# Substitutions in a nanobody against CheA

The target was the CheA signal transduction histidine kinase from the Patescibacteria group.

Target sequence: MVKVDLSGYKNLYLQTAKEYLNKLSVSLDELSRDVSNKEALNNLHIASHSLKSQSQVMNYENVVEICLDIENVSSNALQGVIQLNNDAILNIQKEAGKLREMLKQVQHDN

Starting nanobody, numbered sequentially rather than by an antibody scheme: EVQLVESGGGLVQAGGSLRLFCAASGFSISDYALAWLRQAPGKRREWVAMIARGSLIVYADSVKDRFTISRDNAKNTVSLQMNSLKPEDTAIYFCAAIRLPEDDIYGLTIHWGQGTQVTVSS

Predicted structure:
Amino acid sequence: MVKVDLSGYKNLYLQTAKEYLNKLSVSLDELSRDVSNKEALNNLHIASHSLKSQSQVMNYENVVEICLDIENVSSNALQGVIQLNNDAILNIQKEAGKLREMLKQVQHDN
Amino acid sequence: EVQLVESGGGLVQAGGSLRLFCAASGFSISDYALAWLRQAPGKRREWVAMIARGSLIVYADSVKDRFTISRDNAKNTVSLQMNSLKPEDTAIYFCAAIRLPEDDIYGLTIHWGQGTQVTVSS
């Protein structure tokens, strides 16, 4: 596959991705206090979807995969297929920690 | 042509173990999140466990530390190891394969199995 050079877009990506990661983190914090908070759940879903979509443009597949997992869990909870609990929030928070580390790595790569 | 077929159900004594299997045909599970749900007589269907496409796993409080969900994308199967079974685990167990639609942020596409009966006697 021929790689498209998107290095000029990296700084814009990082600004936007950090904003969505912050929104994701705020939503998780709200859910950790009240796992039944539907507004926080919807915000988690939107943030994970948005970060996934932007990371797909940059071909950051490791970021995309984690965002897709969070998007899947949040979507299933919004649709009532699963019921979130505190253990699920802790697991999602661990995945969010991986995202933060991955974005640091993107910032440090050429 | 798309099918999910559960197996491994049966009668087991309280404290025992059982492993359920769900085999998919007509599609690849690698693109799907996979779940087990259950329905006891006279009760609403409740979720038990979900494993996302990557590595994110969530469990209902009632089964945490007793049940383990796993997937085998190469064999196109999902399984549920159930340990320390209790009479309240008696239910029909269903597997589901779940995919997010590309253009509907709030939608889900779900394929359901037909269910397998688990009966736990005291």

None of these binders was made or assayed; all structures and binding effects are predictions.

## Candidate 1: G54R and Y59R

In the binder's CDR2, Gly54 and Tyr59 made backbone hydrogen bonds to target Asp69 and Asn85, respectively. Checked in silico, the pair looked like an upgrade and became the current lead.

Both bonds persisted, while Arg54 formed a salt bridge with target Glu65 and Arg59 took over binder Lys64's bridge to target Asp87. Matching these acidic groups probably helped, though neither substitution was tried alone.

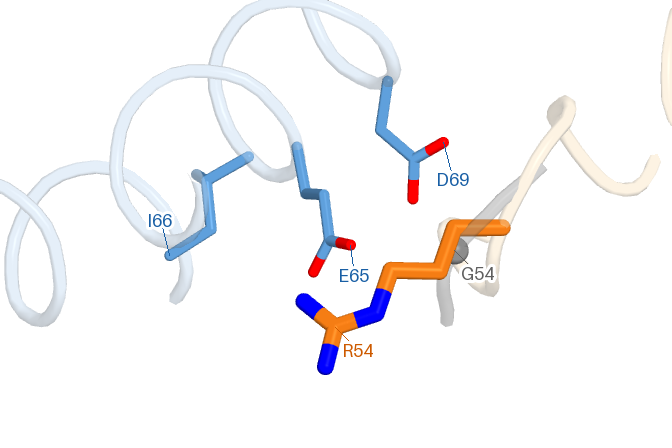
G54R, with the old residue in gray, the new in orange, and target Glu65, Ile66 and Asp69 in blue. Here and below, any dashes link polar atoms that lie close in one sampled model; a bond that most other predictions lack is treated as absent in the text.

## Candidate 2: R54K and S55P

Binder Arg54 paired with target Glu65, and both it and Ser55 made backbone hydrogen bonds to target Asp69. Binding-wise, the variant was predicted to be severely impaired relative to the current lead.

No reliable complex emerged. Proline lacks an amide hydrogen and may have disrupted the turn, but lysine's effect could not be separated.

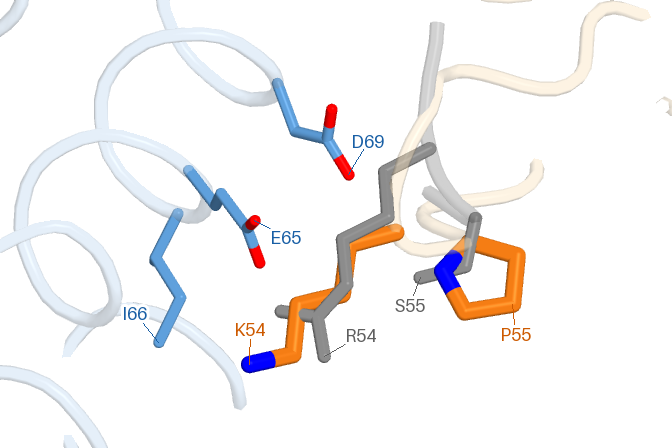
R54K and S55P beside target Glu65, Ile66 and Asp69.

## Candidate 3: M50V

Met50 in CDR2 lay against target Val73, Asn76 and Ile82. In the model, the M50V variant seemed to bind far less strongly than the current lead.

Its placement was uncertain. Short, branched valine perhaps could not reach across the space that flexible methionine spanned.

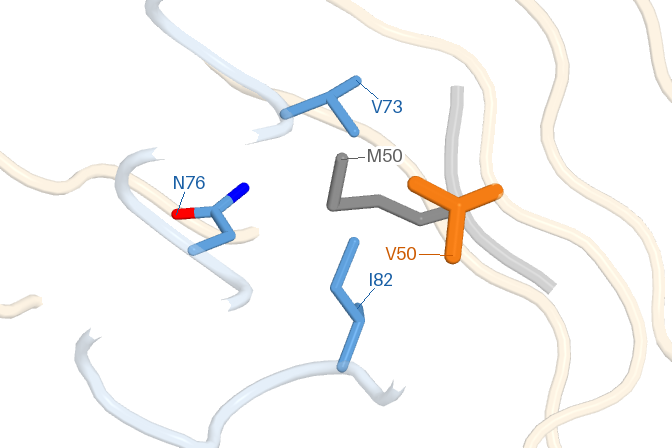
M50V with target Val73, Asn76 and Ile82.

## Candidate 4: L56M

Leu56 in CDR2 touched target Asp69, Ile70, Val73 and Asn91. With L56M in place, predicted binding was about the same as for the current lead, which was retained.

Methionine kept the backbone bond to target Asp69 and traded contacts with Ile70 and Asn91 for Glu95. A flexible, nonpolar chain of similar size apparently served equally well.

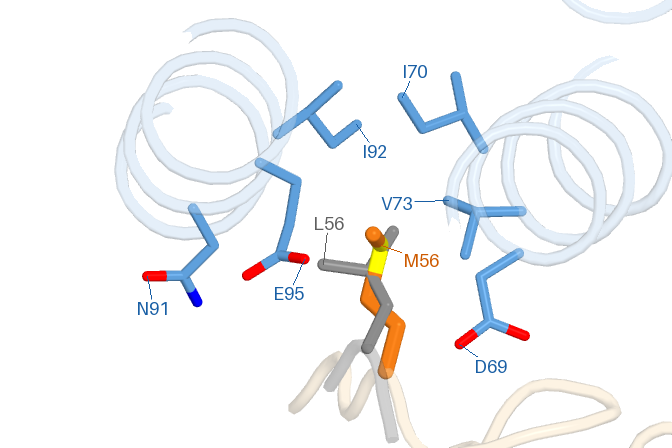
L56M among target Asp69, Ile70, Val73, Asn91 and Glu95.

## Candidate 5: L56Y

The same binder leucine, seated between target Val73 and Asn91, became tyrosine. L56Y seemed to diminish predicted affinity sharply.

The variant found no convincing position on the target. Since leucine and methionine both fitted, the rigid aromatic ring was probably too bulky.

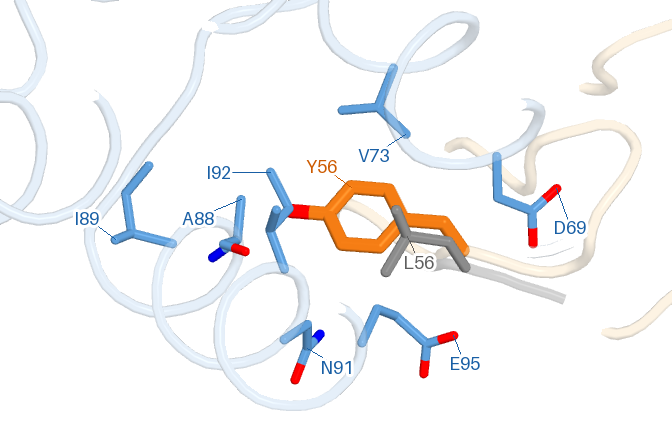
L56Y laid onto the earlier design's pose, near target Asp69, Val73, Asn91 and Glu95.

## Candidate 6: S55R and I57L

In CDR2, Ser55 and Ile57 made backbone hydrogen bonds to target Asp69 and Asn91, respectively. A computational check made the pair look like a downgrade from the current lead.

Both bonds survived. Arg55 gained a salt bridge with target Glu95 but also approached target Lys98. That repulsion may have outweighed the gain, although I57L could also have contributed.

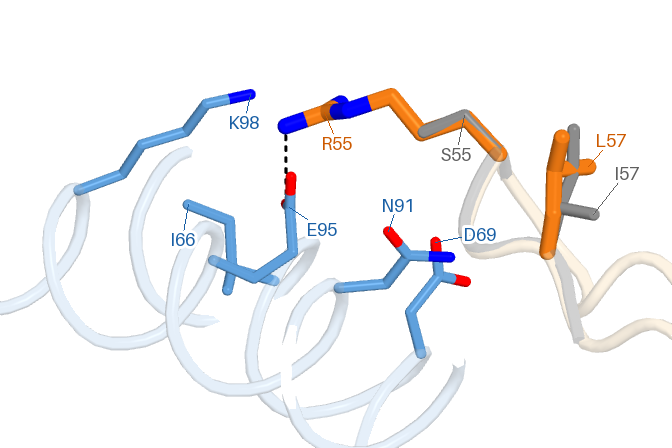
S55R and I57L with target Asp69, Asn91, Glu95 and Lys98.

## Candidate 7: A52L

The small Ala52 of CDR2 rested on target Asp69 and Asn72. In terms of predicted binding, the A52L variant was improved, and it became the current lead.

Leucine touched the same residues, probably filling the space more fully. Binder Ile98 gained a backbone bond to target Asn72 and contact with Asn76, while binder Met50 lost touch with target Val73 and Ile82, suggesting that the interface had resettled.

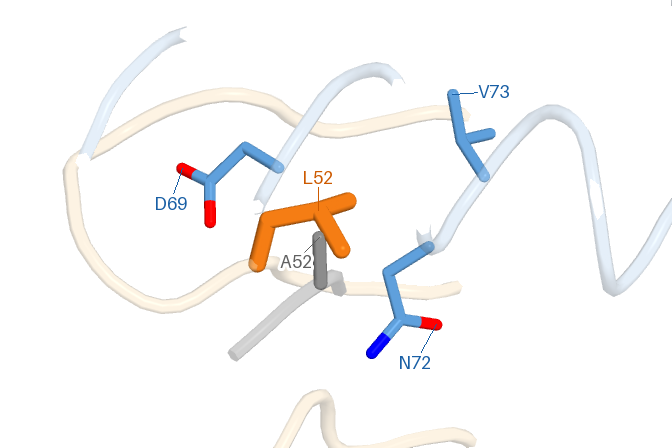
A52L against target Asp69, Asn72 and Val73.

## Candidate 8: R59Y and Y106Q

Binder Arg59 made a backbone bond to target Asn85. Tyr106 in CDR3 lay against target Asn42, His45 and Leu78, with a hydrogen bond to Asn42 and a backbone bond to Gln79. With both substitutions in place, computed binding was much weaker than for the current lead.

Tyr59 kept its backbone bond, but Gln106 held no lasting contact, and binder Ile105 lost its bond to target His45. Losing the ring at 106 was the likelier cause, though it was not isolated.

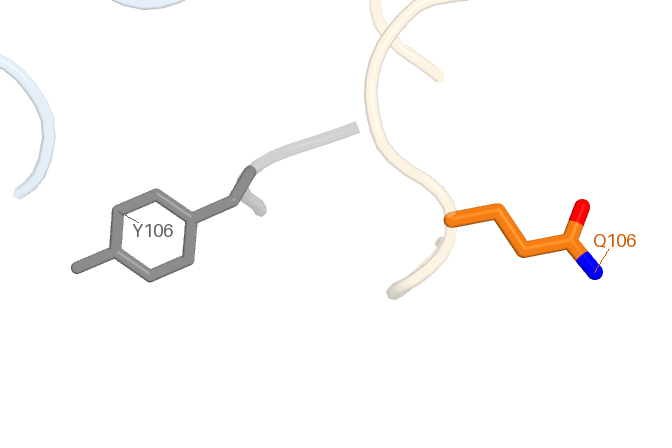
Y106Q, with the old binder laid onto the new pose.

## Candidate 9: L100P and I110T

In CDR3, Leu100 contacted target Glu71 and Asn72, while Ile110 only grazed target Val81. Together, the substitutions seemed to reduce modelled affinity.

Pro100 kept the same partners, and Thr110 had no stable one. These contacts did not clearly explain the decline.

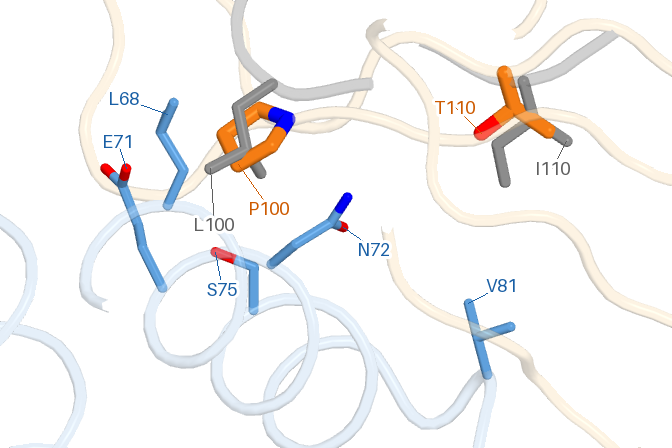
L100P and I110T with target Glu71, Asn72 and Val81.

## Candidate 10: L52H

Binder Leu52 sat against target Asp69 and Asn72. Evaluated in silico, L52H looked like a major downgrade.

The complex could not be modelled reliably. Alanine and leucine had both been accommodated, so histidine's flat, polar ring may have been a poor match for a snug site.

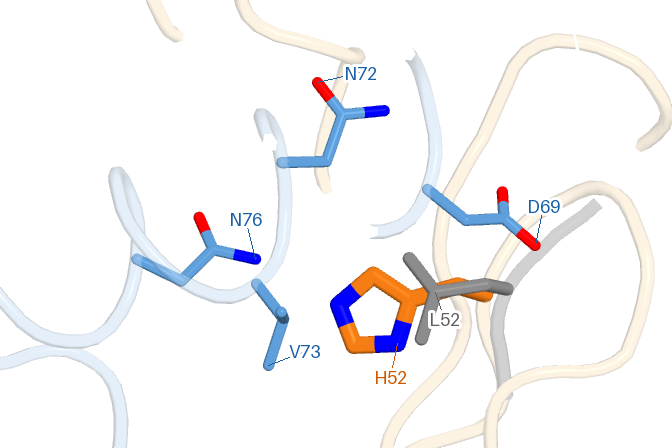
L52H near target Asp69, Asn72, Val73 and Asn76.

## Candidate 11: Y106D

Binder Tyr106, which spanned target Asn42, His45 and Leu78, became aspartate. As for binding, the variant was computed to be greatly impaired.

No trustworthy arrangement was found. A short, charged side chain presumably could not replace the ring's broad packing surface and would be costly to bury.

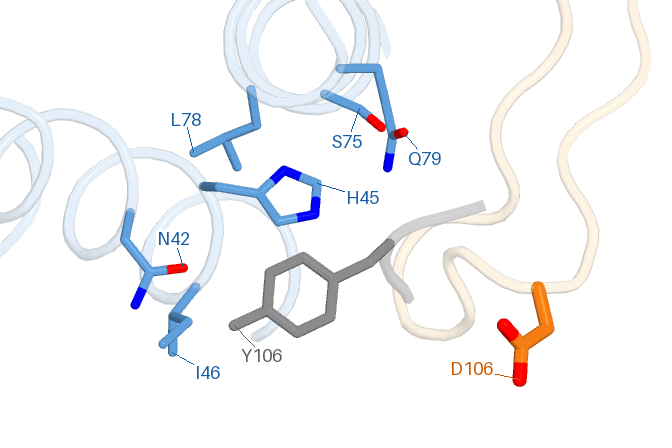
Y106D laid onto the earlier design's pose, beside target Asn42, His45, Leu78 and Gln79.

## Candidate 12: R54N and R99Q

Arg54 in CDR2 lay along target Glu65 and Ile66, near the like-charged Lys98, while Arg99 in CDR3 brushed target Asn72. The prediction suggested that this variant bound far less strongly than the current lead.

Its binding geometry was unresolved. Removing two positive charges near an acidic helix may have hurt, but neither substitution could be singled out.

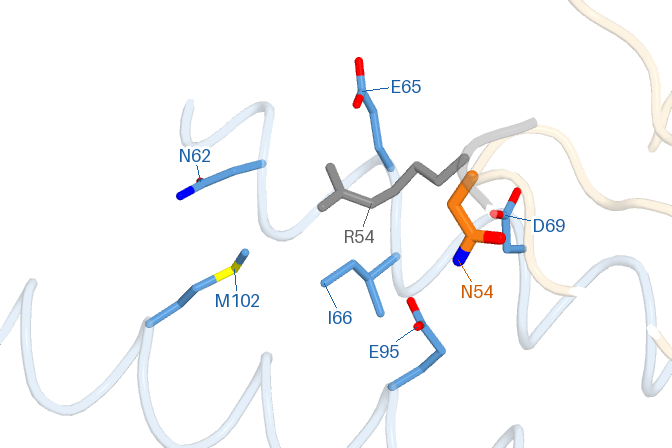
R54N laid onto the earlier design's pose, near target Glu65, Ile66 and Asp69.

## Candidate 13: V58Y and Y106G

Val58 in CDR2 touched target Ala88, and Tyr106 in CDR3 covered target Asn42, His45 and Leu78. With V58Y and Y106G in place, binding was expected to be far weaker than for the current lead.

The model settled on no clear complex. Removing the side chain at 106 might have sufficed, so the effect of tyrosine at 58 remained unknown.

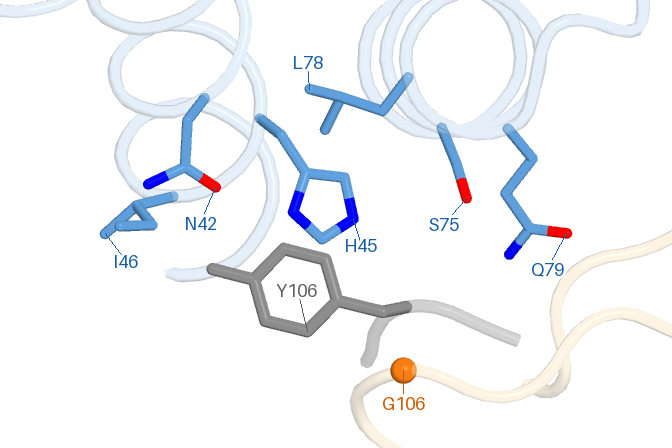
Y106G with target Asn42, His45, Leu78 and Gln79.

## Candidate 14: L108T

Leu108 in CDR3 nestled against target Ser75, Asn76 and Gln79. L108T seemed to cut predicted affinity steeply.

New contacts could not be assigned with confidence. Even polar residues offer surface for packing, and threonine was probably too short to cover this patch.

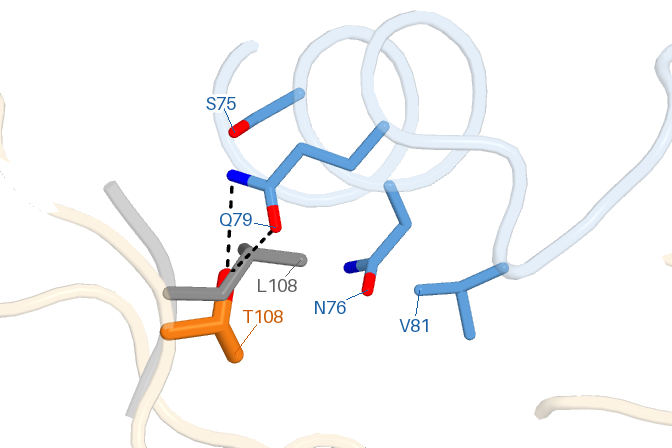
L108T beside target Ser75, Asn76, Gln79 and Val81.

## Candidate 15: M50H and R59H

In the current lead's CDR2, Met50 touched target Asn76 and Arg59 made a backbone bond to target Asn85. Checked computationally, the double histidine variant looked like a severe downgrade.

It had no dependable docking position. Together with M50V, this suggested a preference for methionine at 50, although R59H may have shared responsibility.

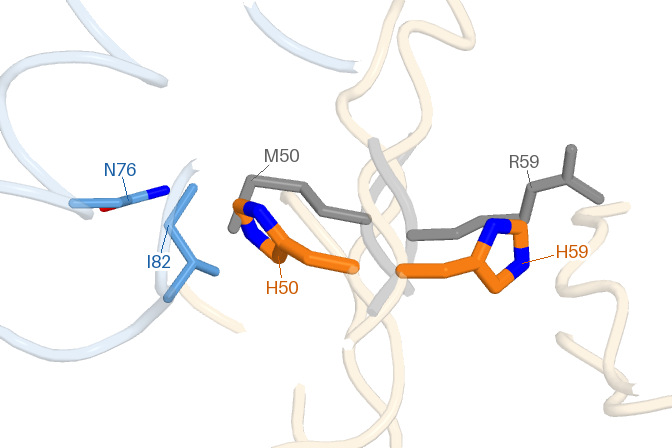
M50H and R59H with target Asn76 and Ile82.

## Candidate 16: G107Y

Gly107 in CDR3 made only glancing contact with target Ser75. Binding-wise, the G107Y variant was heavily impaired in the prediction.

Tyrosine merely skimmed target Gln79. Binder Tyr106 lost contact with target Leu78, and binder Ile98 and Leu100 lost interactions with target Asn72. Glycine probably allowed a loop shape that seated these neighbors.

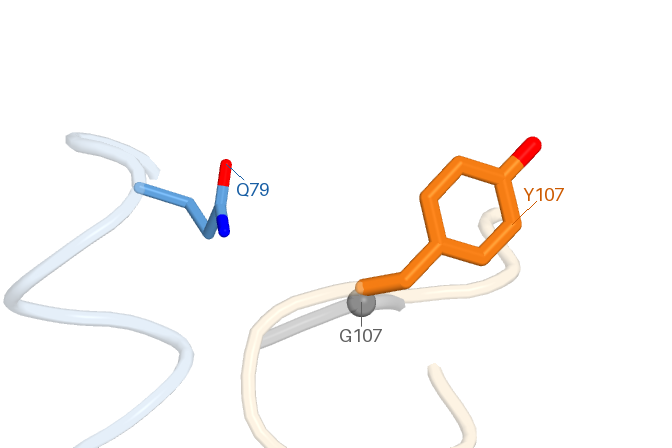
G107Y near target Gln79.

## Candidate 17: Y106N

Binder Tyr106, hydrogen-bonded to target Asn42 and resting on His45 and Leu78, became asparagine. By computation, the variant seemed to bind much less strongly than the current lead.

Asn106 made no persistent contact, and binder Ile105 lost its bond to target His45 and its packing against His49. As with glutamine, an amide apparently could not stand in for the large ring.

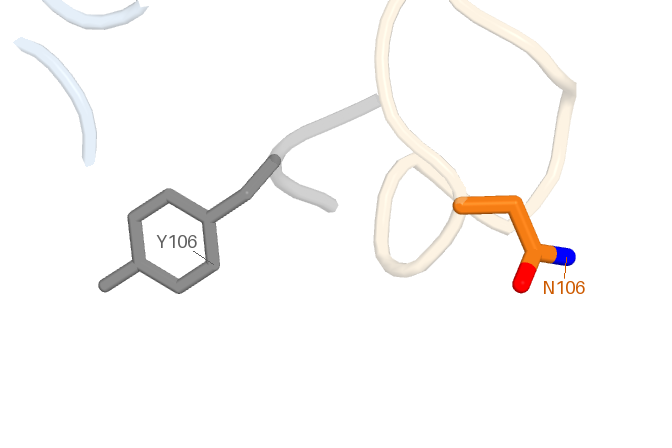
Y106N, with the old binder laid onto the new pose.

## Candidate 18: V58L

Val58 in CDR2 touched only Ala88 on the target. With V58L in place, predicted binding was stronger than for the current lead, and the substitution was kept.

Leucine still met target Ala88 and also reached Val73, while binder Met50 regained target Ile82. The extra carbon likely helped bury more nonpolar surface.

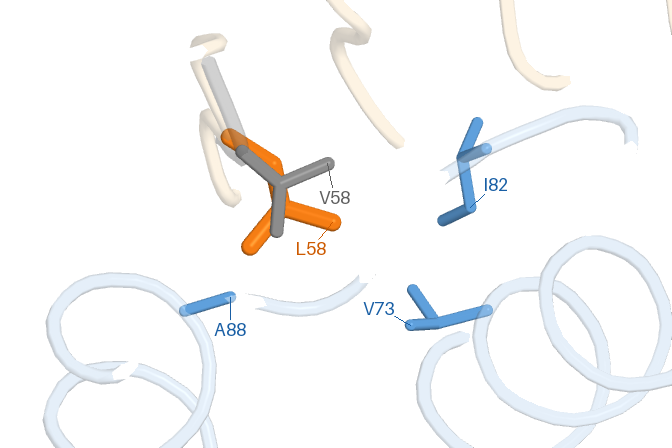
V58L with target Val73, Ile82 and Ala88.

## The resulting design: G54R, Y59R, A52L and V58L

Candidate 18 was the best overall, with a confidently modelled interface and predicted binding far better than that of the starting nanobody.

Final sequence: EVQLVESGGGLVQAGGSLRLFCAASGFSISDYALAWLRQAPGKRREWVAMILRRSLILRADSVKDRFTISRDNAKNTVSLQMNSLKPEDTAIYFCAAIRLPEDDIYGLTIHWGQGTQVTVSS

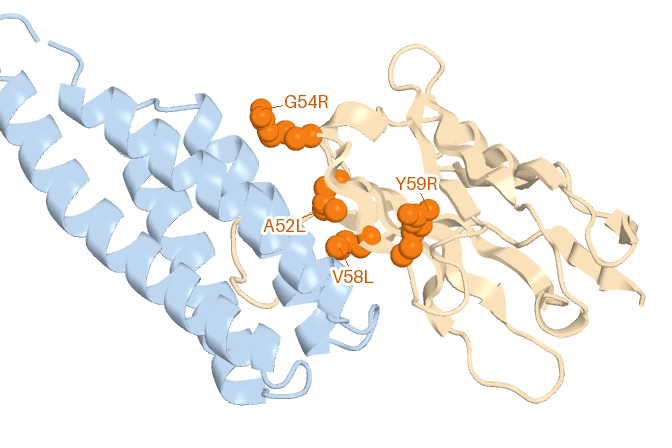
The final complex, with the target in pale blue, the binder in pale orange and the substituted side chains as orange spheres.

## What this target wants from a binder

In CDR2, the predictions favored nonpolar, non-aromatic side chains of sufficient reach: leucine at 52 and 58 around target Val73, methionine at 50, and leucine or methionine at 56. Arginines at 54 and 59, near target Glu65 and Asp87, were favored as a pair, although their salt bridges did not persist. Backbone bonds to target Asp69, Asn85 and Asn91 held this segment in place.

In CDR3, they favored tyrosine at 106 against target Asn42, His45 and Leu78, glycine at 107, and leucine at 108 over target Ser75, Asn76 and Gln79.

They argued against rings at binder positions 52, 56 and 107, shorter branched residues at 50 and 108, and smaller polar residues at 106. Prolines at 55 and 100 and arginine at 55 also warranted caution, though each was tried only alongside another substitution.